Designing a minibinder against a CARD domain-containing protein

A tyrosine stands out on one helix of the target, a CARD domain-containing protein from Percomorphaceae. With a nearby leucine it forms a hydrophobic patch, in a site that also holds several aspartates and a lysine.

Target sequence: MDTNLYTGSKHFVDKHRVQLIQRVSNVAPILDDLLGNDVISQESYHSIMALPTSQDKMRTLYSHLNTERCNDIFYKILLKNEKHLIDEFSAK

Starting binder, 84 residues: LLQLAIPTVAELQASYVVLARRPGLSEESRRRIREMQARLAEINRLLREAASGGATPAEQKELAKRAFRLAGDARMIYGEIQSQ

Predicted starting complex, target first:
Amino acid sequence: MDTNLYTGSKHFVDKHRVQLIQRVSNVAPILDDLLGNDVISQESYHSIMALPTSQDKMRTLYSHLNTERCNDIFYKILLKNEKHLIDEFSAK
Amino acid sequence: LLQLAIPTVAELQASYVVLARRPGLSEESRRRIREMQARLAEINRLLREAASGGATPAEQKELAKRAFRLAGDARMIYGEIQSQ
């Protein structure tokens, strides 16, 4: 089964960046999973957790998604944690 | 990474004690809480064993990563139950 959402030029998490930043409020479990999958460092985990708003946390975590593999992992985490948003954004 | 995982799990264990005392919990929510408490207790035991010796740095790292993935699930479930 292909784990990539896109076969085109733009990954799902990049395509929907603005809406994901605005609508994801519970960022802590996402950061736990990103740390548990080696996407972010312990230093980054601490610094992002300390930010005052979910929007700041989301914007900052995006700066750490430097590869397609990191984007794939982030998408899978969102599919687990924010399935309703993923379903909404995937409706054609 | 192990040294961060231990207090992270401990904090979640404490949070789940508080969550379990909430009035009006459904039976399904009580079941989910008990299941997560058991998983948090098991990973805590493994983390402490690894920290006390015998585990290689690679083994410690993999255990810590597993603990953080469980922490993600624990926080997600906590939020779902708290919002009910």

The binder meets this site with its N-terminus and its third helix. Its Leu1, Leu4 and Phe68 gather around the patch formed by target Leu35 and Tyr45, while charged side chains along helix 3 face target Asp32, Asp33, Asp38 and Lys80. All structures and binding effects described here are computed, not measured. Each step makes one or more substitutions in the best design so far and is compared with that design.

1. What does F68Y do in the binder's third helix? Prediction: binding is much weaker. Phe68 rests against target Leu35 and Tyr45, and with tyrosine in its place the binder can no longer be positioned reliably. The only addition is a hydroxyl, which may be hard to accommodate against this hydrophobic patch. Phe68 stays.

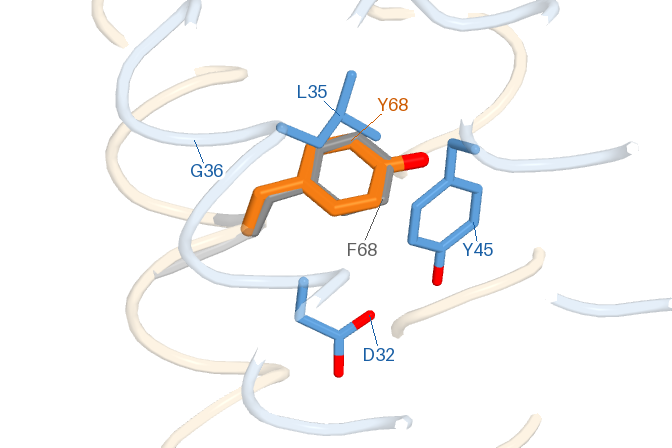
F68Y is laid onto the earlier pose, with the old side chain in gray, the new one in orange and target Asp32, Leu35, Gly36 and Tyr45 in blue. The close-ups each come from a single predicted structure, whose polar contacts are dashed; a bond that most other predictions lack is treated as absent in the text.

2. How does the design fare with L4P + D73Y? Prediction: the pair binds far more weakly and is dropped. Binder Leu4 lies against target Gln42, Tyr45 and His46, and binder Asp73 forms a salt bridge with target Lys80. The variant has no dependable pose. Proline could disturb helix 1 and tyrosine removes a negative charge, but this step cannot separate their effects.

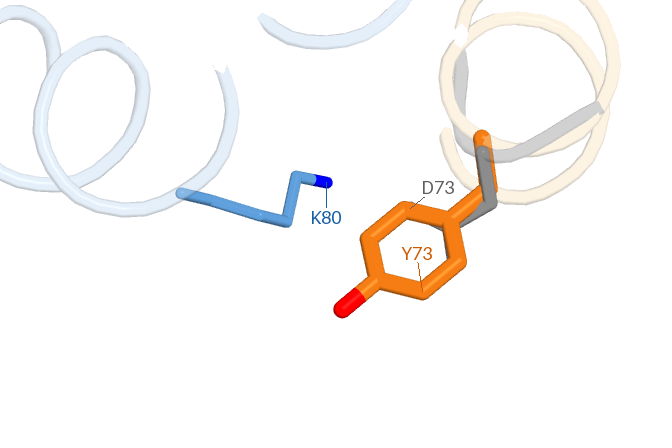
D73Y is overlaid on the earlier pose beside target Lys80.

3. What follows from A71Y in helix 3? Prediction: much weaker binding. The methyl group of binder Ala71 touches target Asp32, whereas the tyrosine variant yields no convincing complex. A large aromatic ring probably needs more room than this spot offers, and alanine remains.

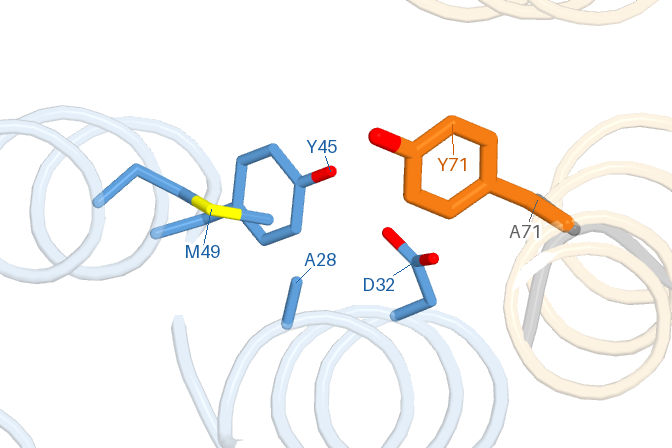
A71Y is placed on the earlier pose among target Ala28, Asp32, Tyr45 and Met49.

4. What is the effect of R75H, one turn further along? Prediction: binding weakens sharply. Binder Arg75 stretches across target Ala28 and Pro29 and forms a salt bridge with Asp32. With histidine, the binder's placement becomes uncertain. Being shorter and mostly neutral, histidine likely supplies neither the reach nor the charge, so Arg75 is retained.

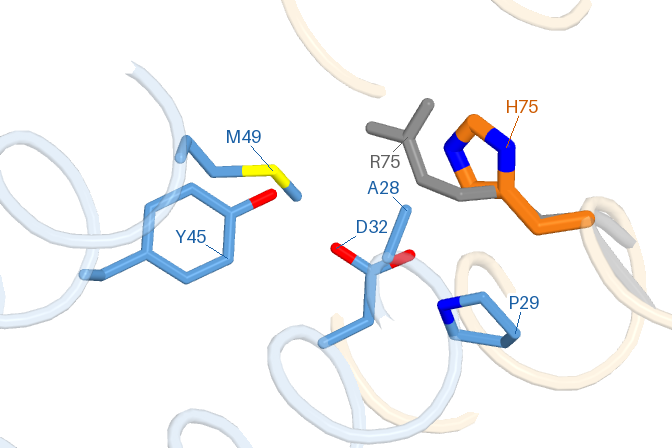
R75H is superimposed on the earlier pose near target Ala28, Pro29 and Asp32.

5. How does L4N in helix 1 affect binding? Prediction: it becomes far weaker. Leucine gives the binder a nonpolar surface to set against target Gln42, Tyr45 and His46, and the asparagine variant has no reliable pose. The two side chains are similar in size, which suggests that hydrophobic character matters here. Leu4 stays.

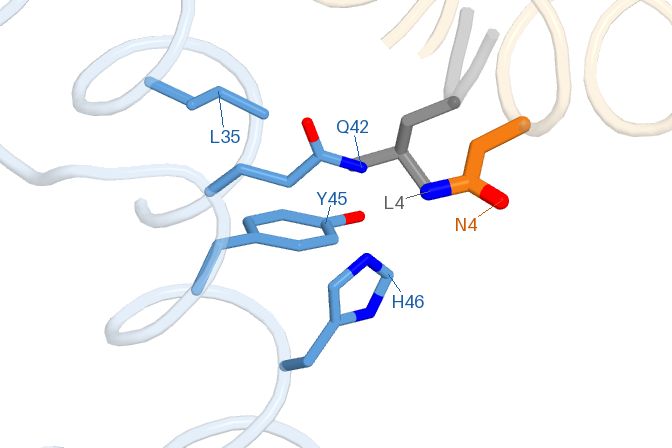
L4N is shown with target Leu35, Gln42, Tyr45 and His46.

6. What happens with F68L? Prediction: binding is much weaker, so Phe68 is kept. Leucine is still hydrophobic, yet the model cannot settle on a bound arrangement. Taken with step 1, this suggests that target Leu35 and Tyr45 suit a broad, flat ring without a polar tip.

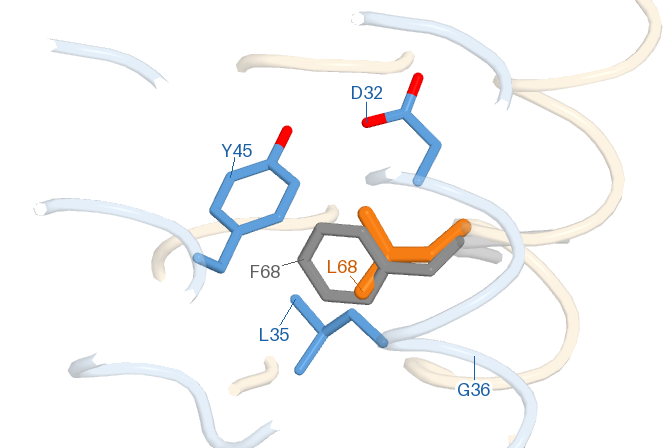
F68L appears beside target Asp32, Leu35, Gly36 and Tyr45.

7. What does M76R do toward the end of helix 3? Prediction: binding is stronger, and this becomes the best design so far. Binder Arg76 lies against target Lys80 and Asn81, just as methionine did, so the contacts do not explain the gain. One possibility is that a long side chain with a polar tip suits this polar part of the site, despite the nearby lysine's positive charge.

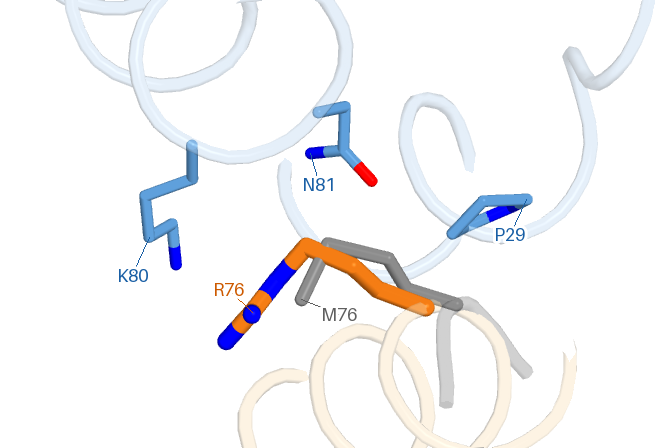
M76R is shown near target Pro29, Lys80 and Asn81.

8. How does R76L compare at the same position? Prediction: weaker binding than with arginine, which is carried forward. Leucine touches the same target residues, Lys80 and Asn81, so again no lost contact accounts for the result. Arginine's lead over both methionine and leucine is consistent with a preference for length and polarity.

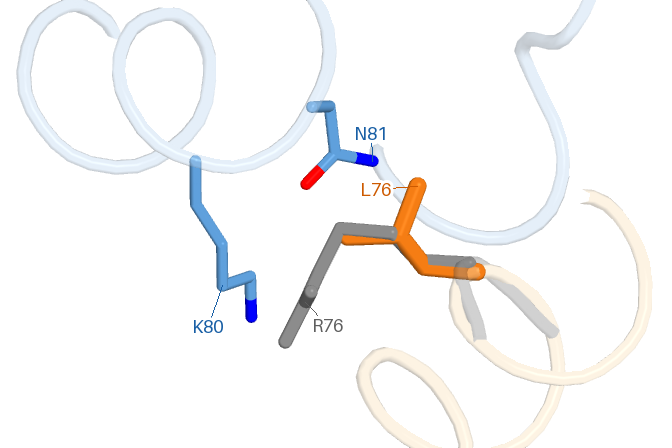
R76L is drawn next to target Lys80 and Asn81.

9. What comes of A71K? Prediction: the design binds far more weakly, and the substitution is discarded. Binder Ala71 touches target Asp32, so lysine might seem a natural partner, but no trustworthy pose emerges. Asp32 already pairs with binder Arg75, and a second long, charged side chain may crowd that arrangement.

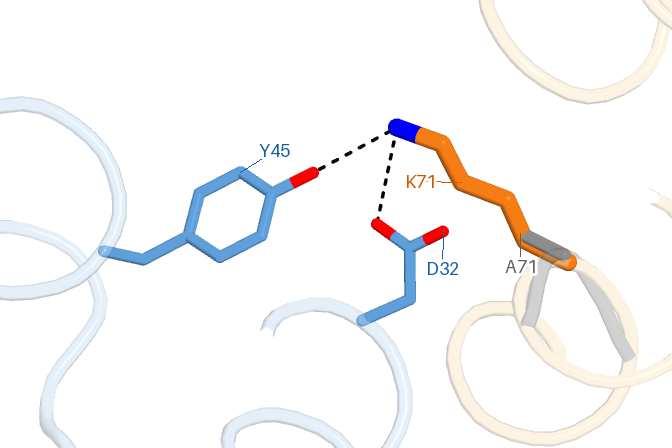
A71K is shown with target Asp32 and Tyr45.

10. What does D73G change? Prediction: binding is much weaker. Binder Asp73 sits near the like charge of target Asp33 but also forms a salt bridge with target Lys80. Glycine loses the bridge and only grazes Asp33. The bridge may be worth more than the repulsion costs, and glycine may also loosen the helix. Asp73 stays.

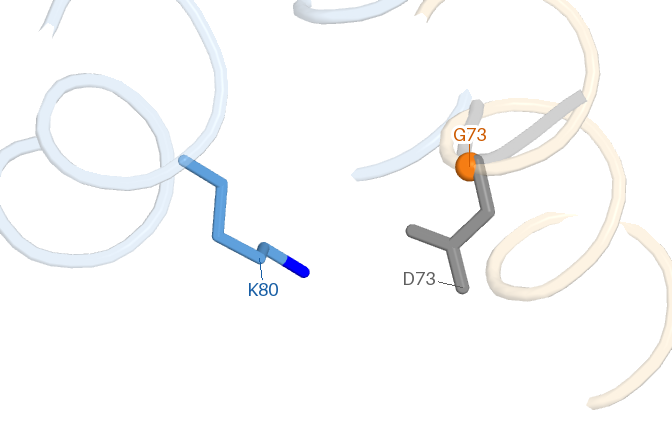
D73G appears alongside target Lys80.

11. How does F68Y fare with binder Arg76 in place? Prediction: far weaker binding, as in step 1. In this design Phe68 leans on target Leu35, and tyrosine again leaves the binder without a well-defined position. The apparent cost of the hydroxyl persists, and phenylalanine is kept.

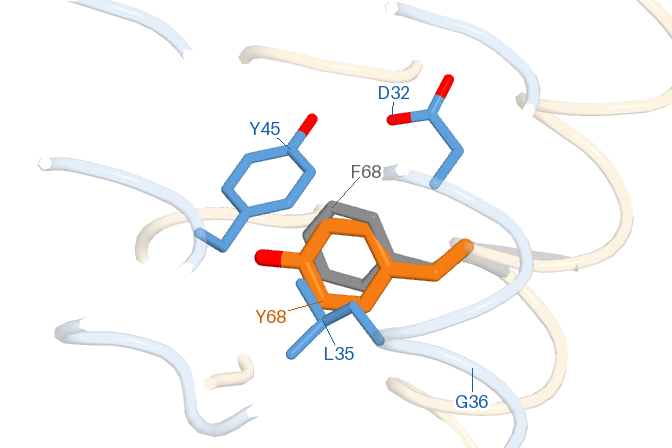
F68Y is laid onto the earlier pose near target Asp32, Leu35, Gly36 and Tyr45.

12. What is the effect of L1Q at the binder's N-terminus? Prediction: binding weakens greatly. Although it sits in a loop, Leu1 contacts target Leu35 and makes a backbone hydrogen bond to target Gln42. The glutamine variant cannot be placed with confidence. Since glutamine has the same backbone groups, the loss of hydrophobic contact is the likelier cause. Leu1 remains.

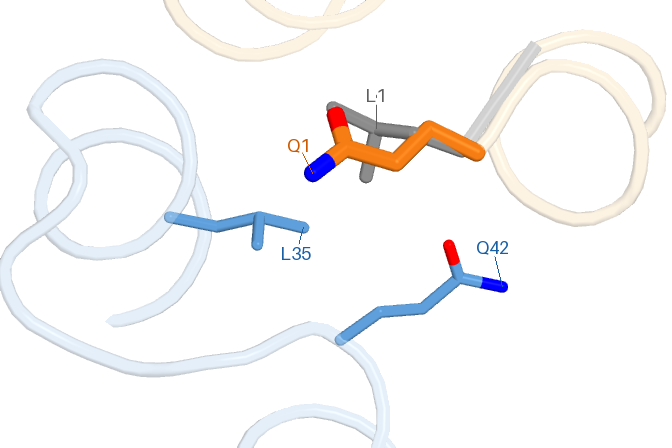
L1Q is shown beside target Leu35 and Gln42.

13. What does L4P do on its own? Prediction: binding is much weaker, even without the second substitution of step 2. Leucine's fit against target Gln42, Tyr45 and His46 gives way to an uncertain pose. Like asparagine, proline probably fails to replace that nonpolar surface, and it may also distort the start of helix 1. Leu4 is retained.

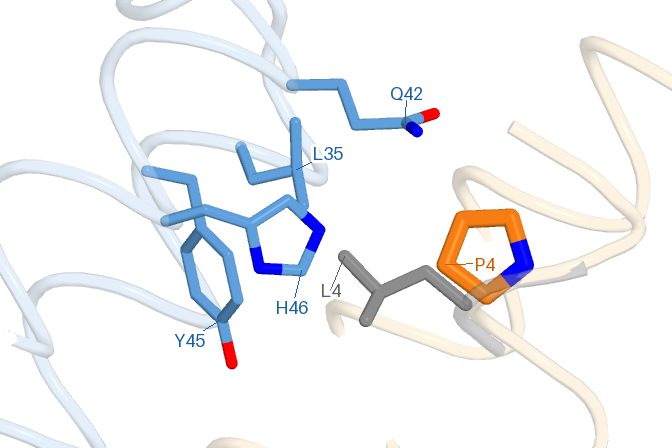
L4P is drawn with target Leu35, Gln42, Tyr45 and His46.

14. How does the design respond to V17S in helix 1? Prediction: binding is about the same. Neither valine nor serine makes lasting contact with the target, which probably explains why the shift in polarity matters so little. The substitution is not carried forward.

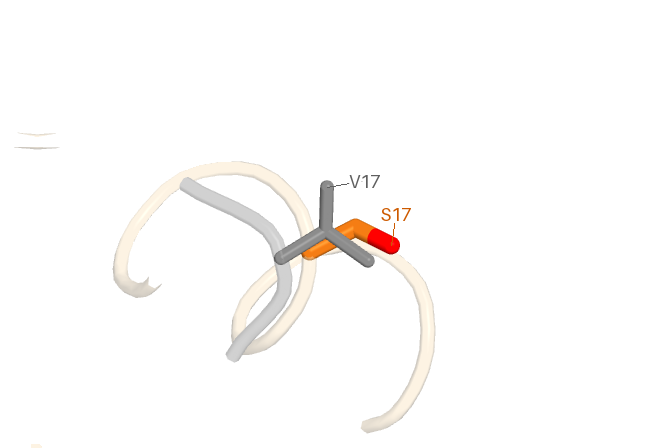
V17S is shown with no target residue near enough to draw.

15. What happens with A71I? Prediction: binding is stronger, and Ile71 joins Arg76 in the best design so far. Isoleucine touches target Asp32, as alanine did. Nearby, binder Arg75 gives up its packing against Asp32 and gains a hydrogen bond to target Tyr45. A compact, branched side chain may fill the space and nudge Arg75 into place, where the longer tyrosine and lysine do not fit.

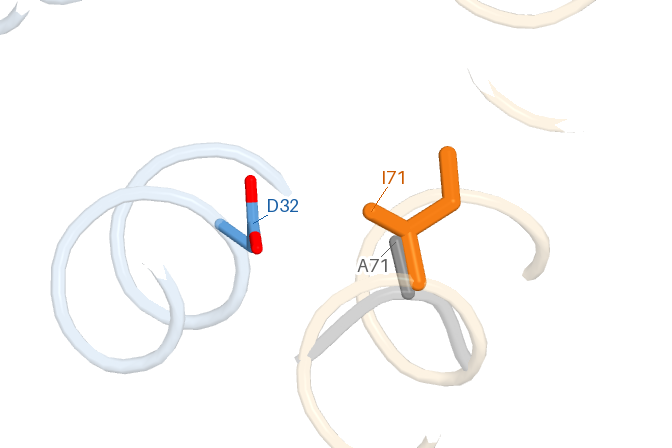
A71I appears next to target Asp32.

16. What follows from K61R + A74G in helix 3? Prediction: stronger binding, and both substitutions are carried forward. Binder Lys61 hardly reaches target Asp38, whereas Arg61 forms a salt bridge with this loop residue. Binder position 74 has no persistent target contact as either alanine or glycine. The new bridge is a plausible explanation, but neither substitution is tested alone, so the gain belongs to the pair.

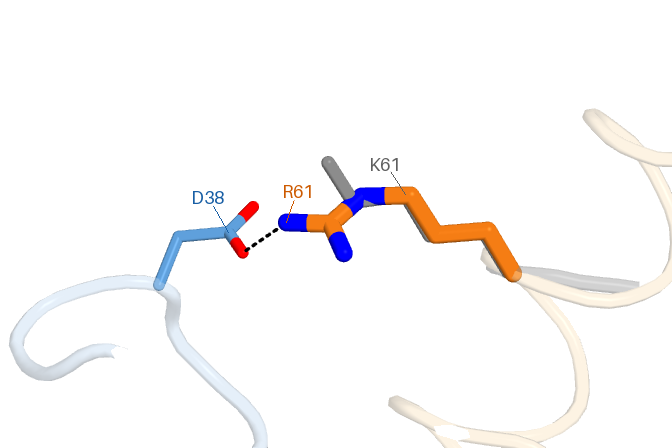
K61R is shown with target Asp38.

17. How does F68Y + I71M affect the design? Prediction: it binds far more weakly, and both substitutions are dropped. Binder Tyr68 keeps the ring's contacts with target Leu35 and Tyr45 and adds a hydrogen bond to Gln42, but binder Met71 only brushes target Asp32. Elsewhere, binder Leu4 loses its contact with target Tyr45, and binder Arg61 loses its bridge to target Asp38. The new hydrogen bond seems not to repay these losses. Tyrosine's earlier results make it a suspect, though methionine's share is unknown.

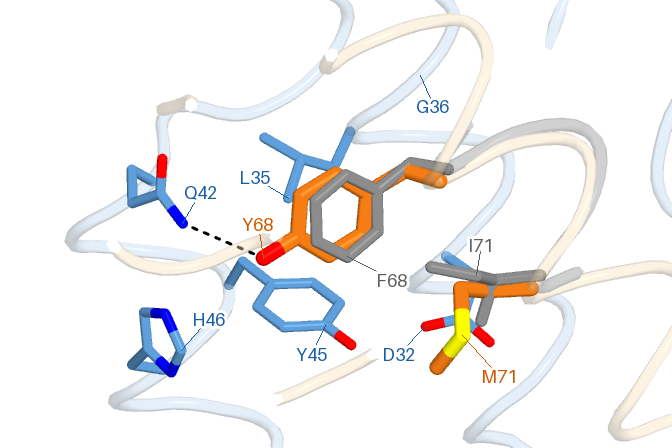
F68Y + I71M is drawn among target Asp32, Leu35, Gln42 and Tyr45.

18. What does P7A do in helix 1? Prediction: binding is essentially unchanged. Alanine generally suits a helix better than proline, but neither residue keeps up a contact with the target from this position. Pro7 stays.

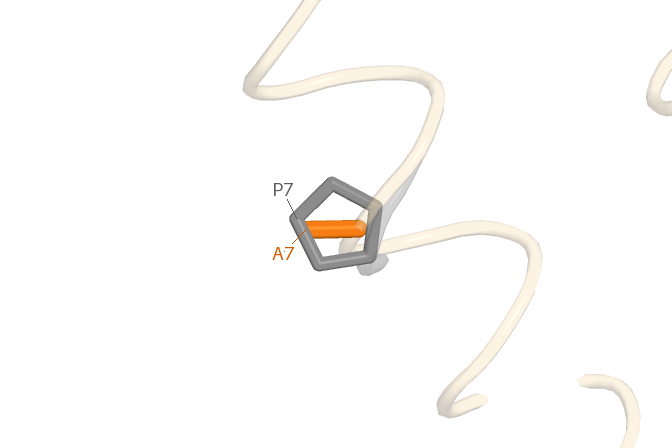
P7A is shown with no target residue within drawing range.

The best design overall is the one from step 16, which carries K61R + A71I + A74G + M76R. Its predicted binding is much stronger than that of the starting design, and its interface is modelled with confidence.

Final binder: LLQLAIPTVAELQASYVVLARRPGLSEESRRRIREMQARLAEINRLLREAASGGATPAEQRELAKRAFRLIGDGRRIYGEIQSQ

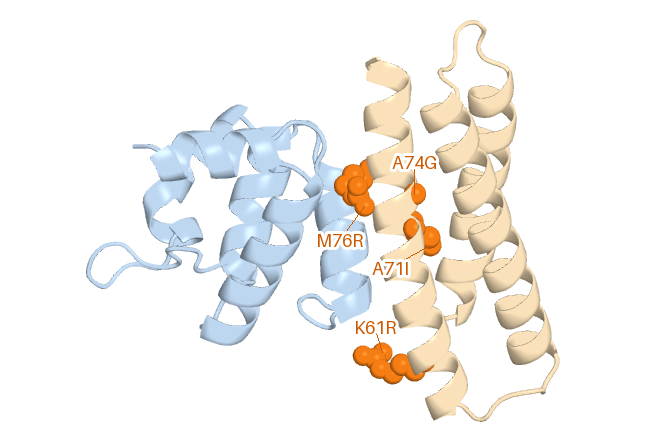
The whole final complex shows the target in pale blue and the binder in pale orange, with side chains that differ from the start as orange spheres.

Around target Leu35 and Tyr45, the predictions favor a closely fitted hydrophobic group: leucines at binder positions 1 and 4 and phenylalanine at 68. At binder position 71, beside target Asp32, they favor a compact nonpolar side chain, with isoleucine ahead of alanine.

Around that core, they favor charged side chains along helix 3. Binder Arg75 pairs with target Asp32 and hydrogen-bonds to Tyr45, binder Asp73 pairs with target Lys80, and binder Arg76 lies against target Lys80 and Asn81. Binder Arg61, introduced together with Gly74, joins Lys65 in pairing with target Asp38, and binder Arg69 hydrogen-bonds to the backbone of target Gly36. Lys65 and Arg69 are never varied, so their roles rest on modelled contacts alone.

In the binder, the predictions disfavor polar replacements for Leu1 and Leu4, proline at 4, tyrosine or leucine at 68, tyrosine or lysine at 71, glycine at 73, histidine at 75 and, less severely, leucine at 76. The substitutions tried away from the interface at 7 and 17 make little difference to predicted binding.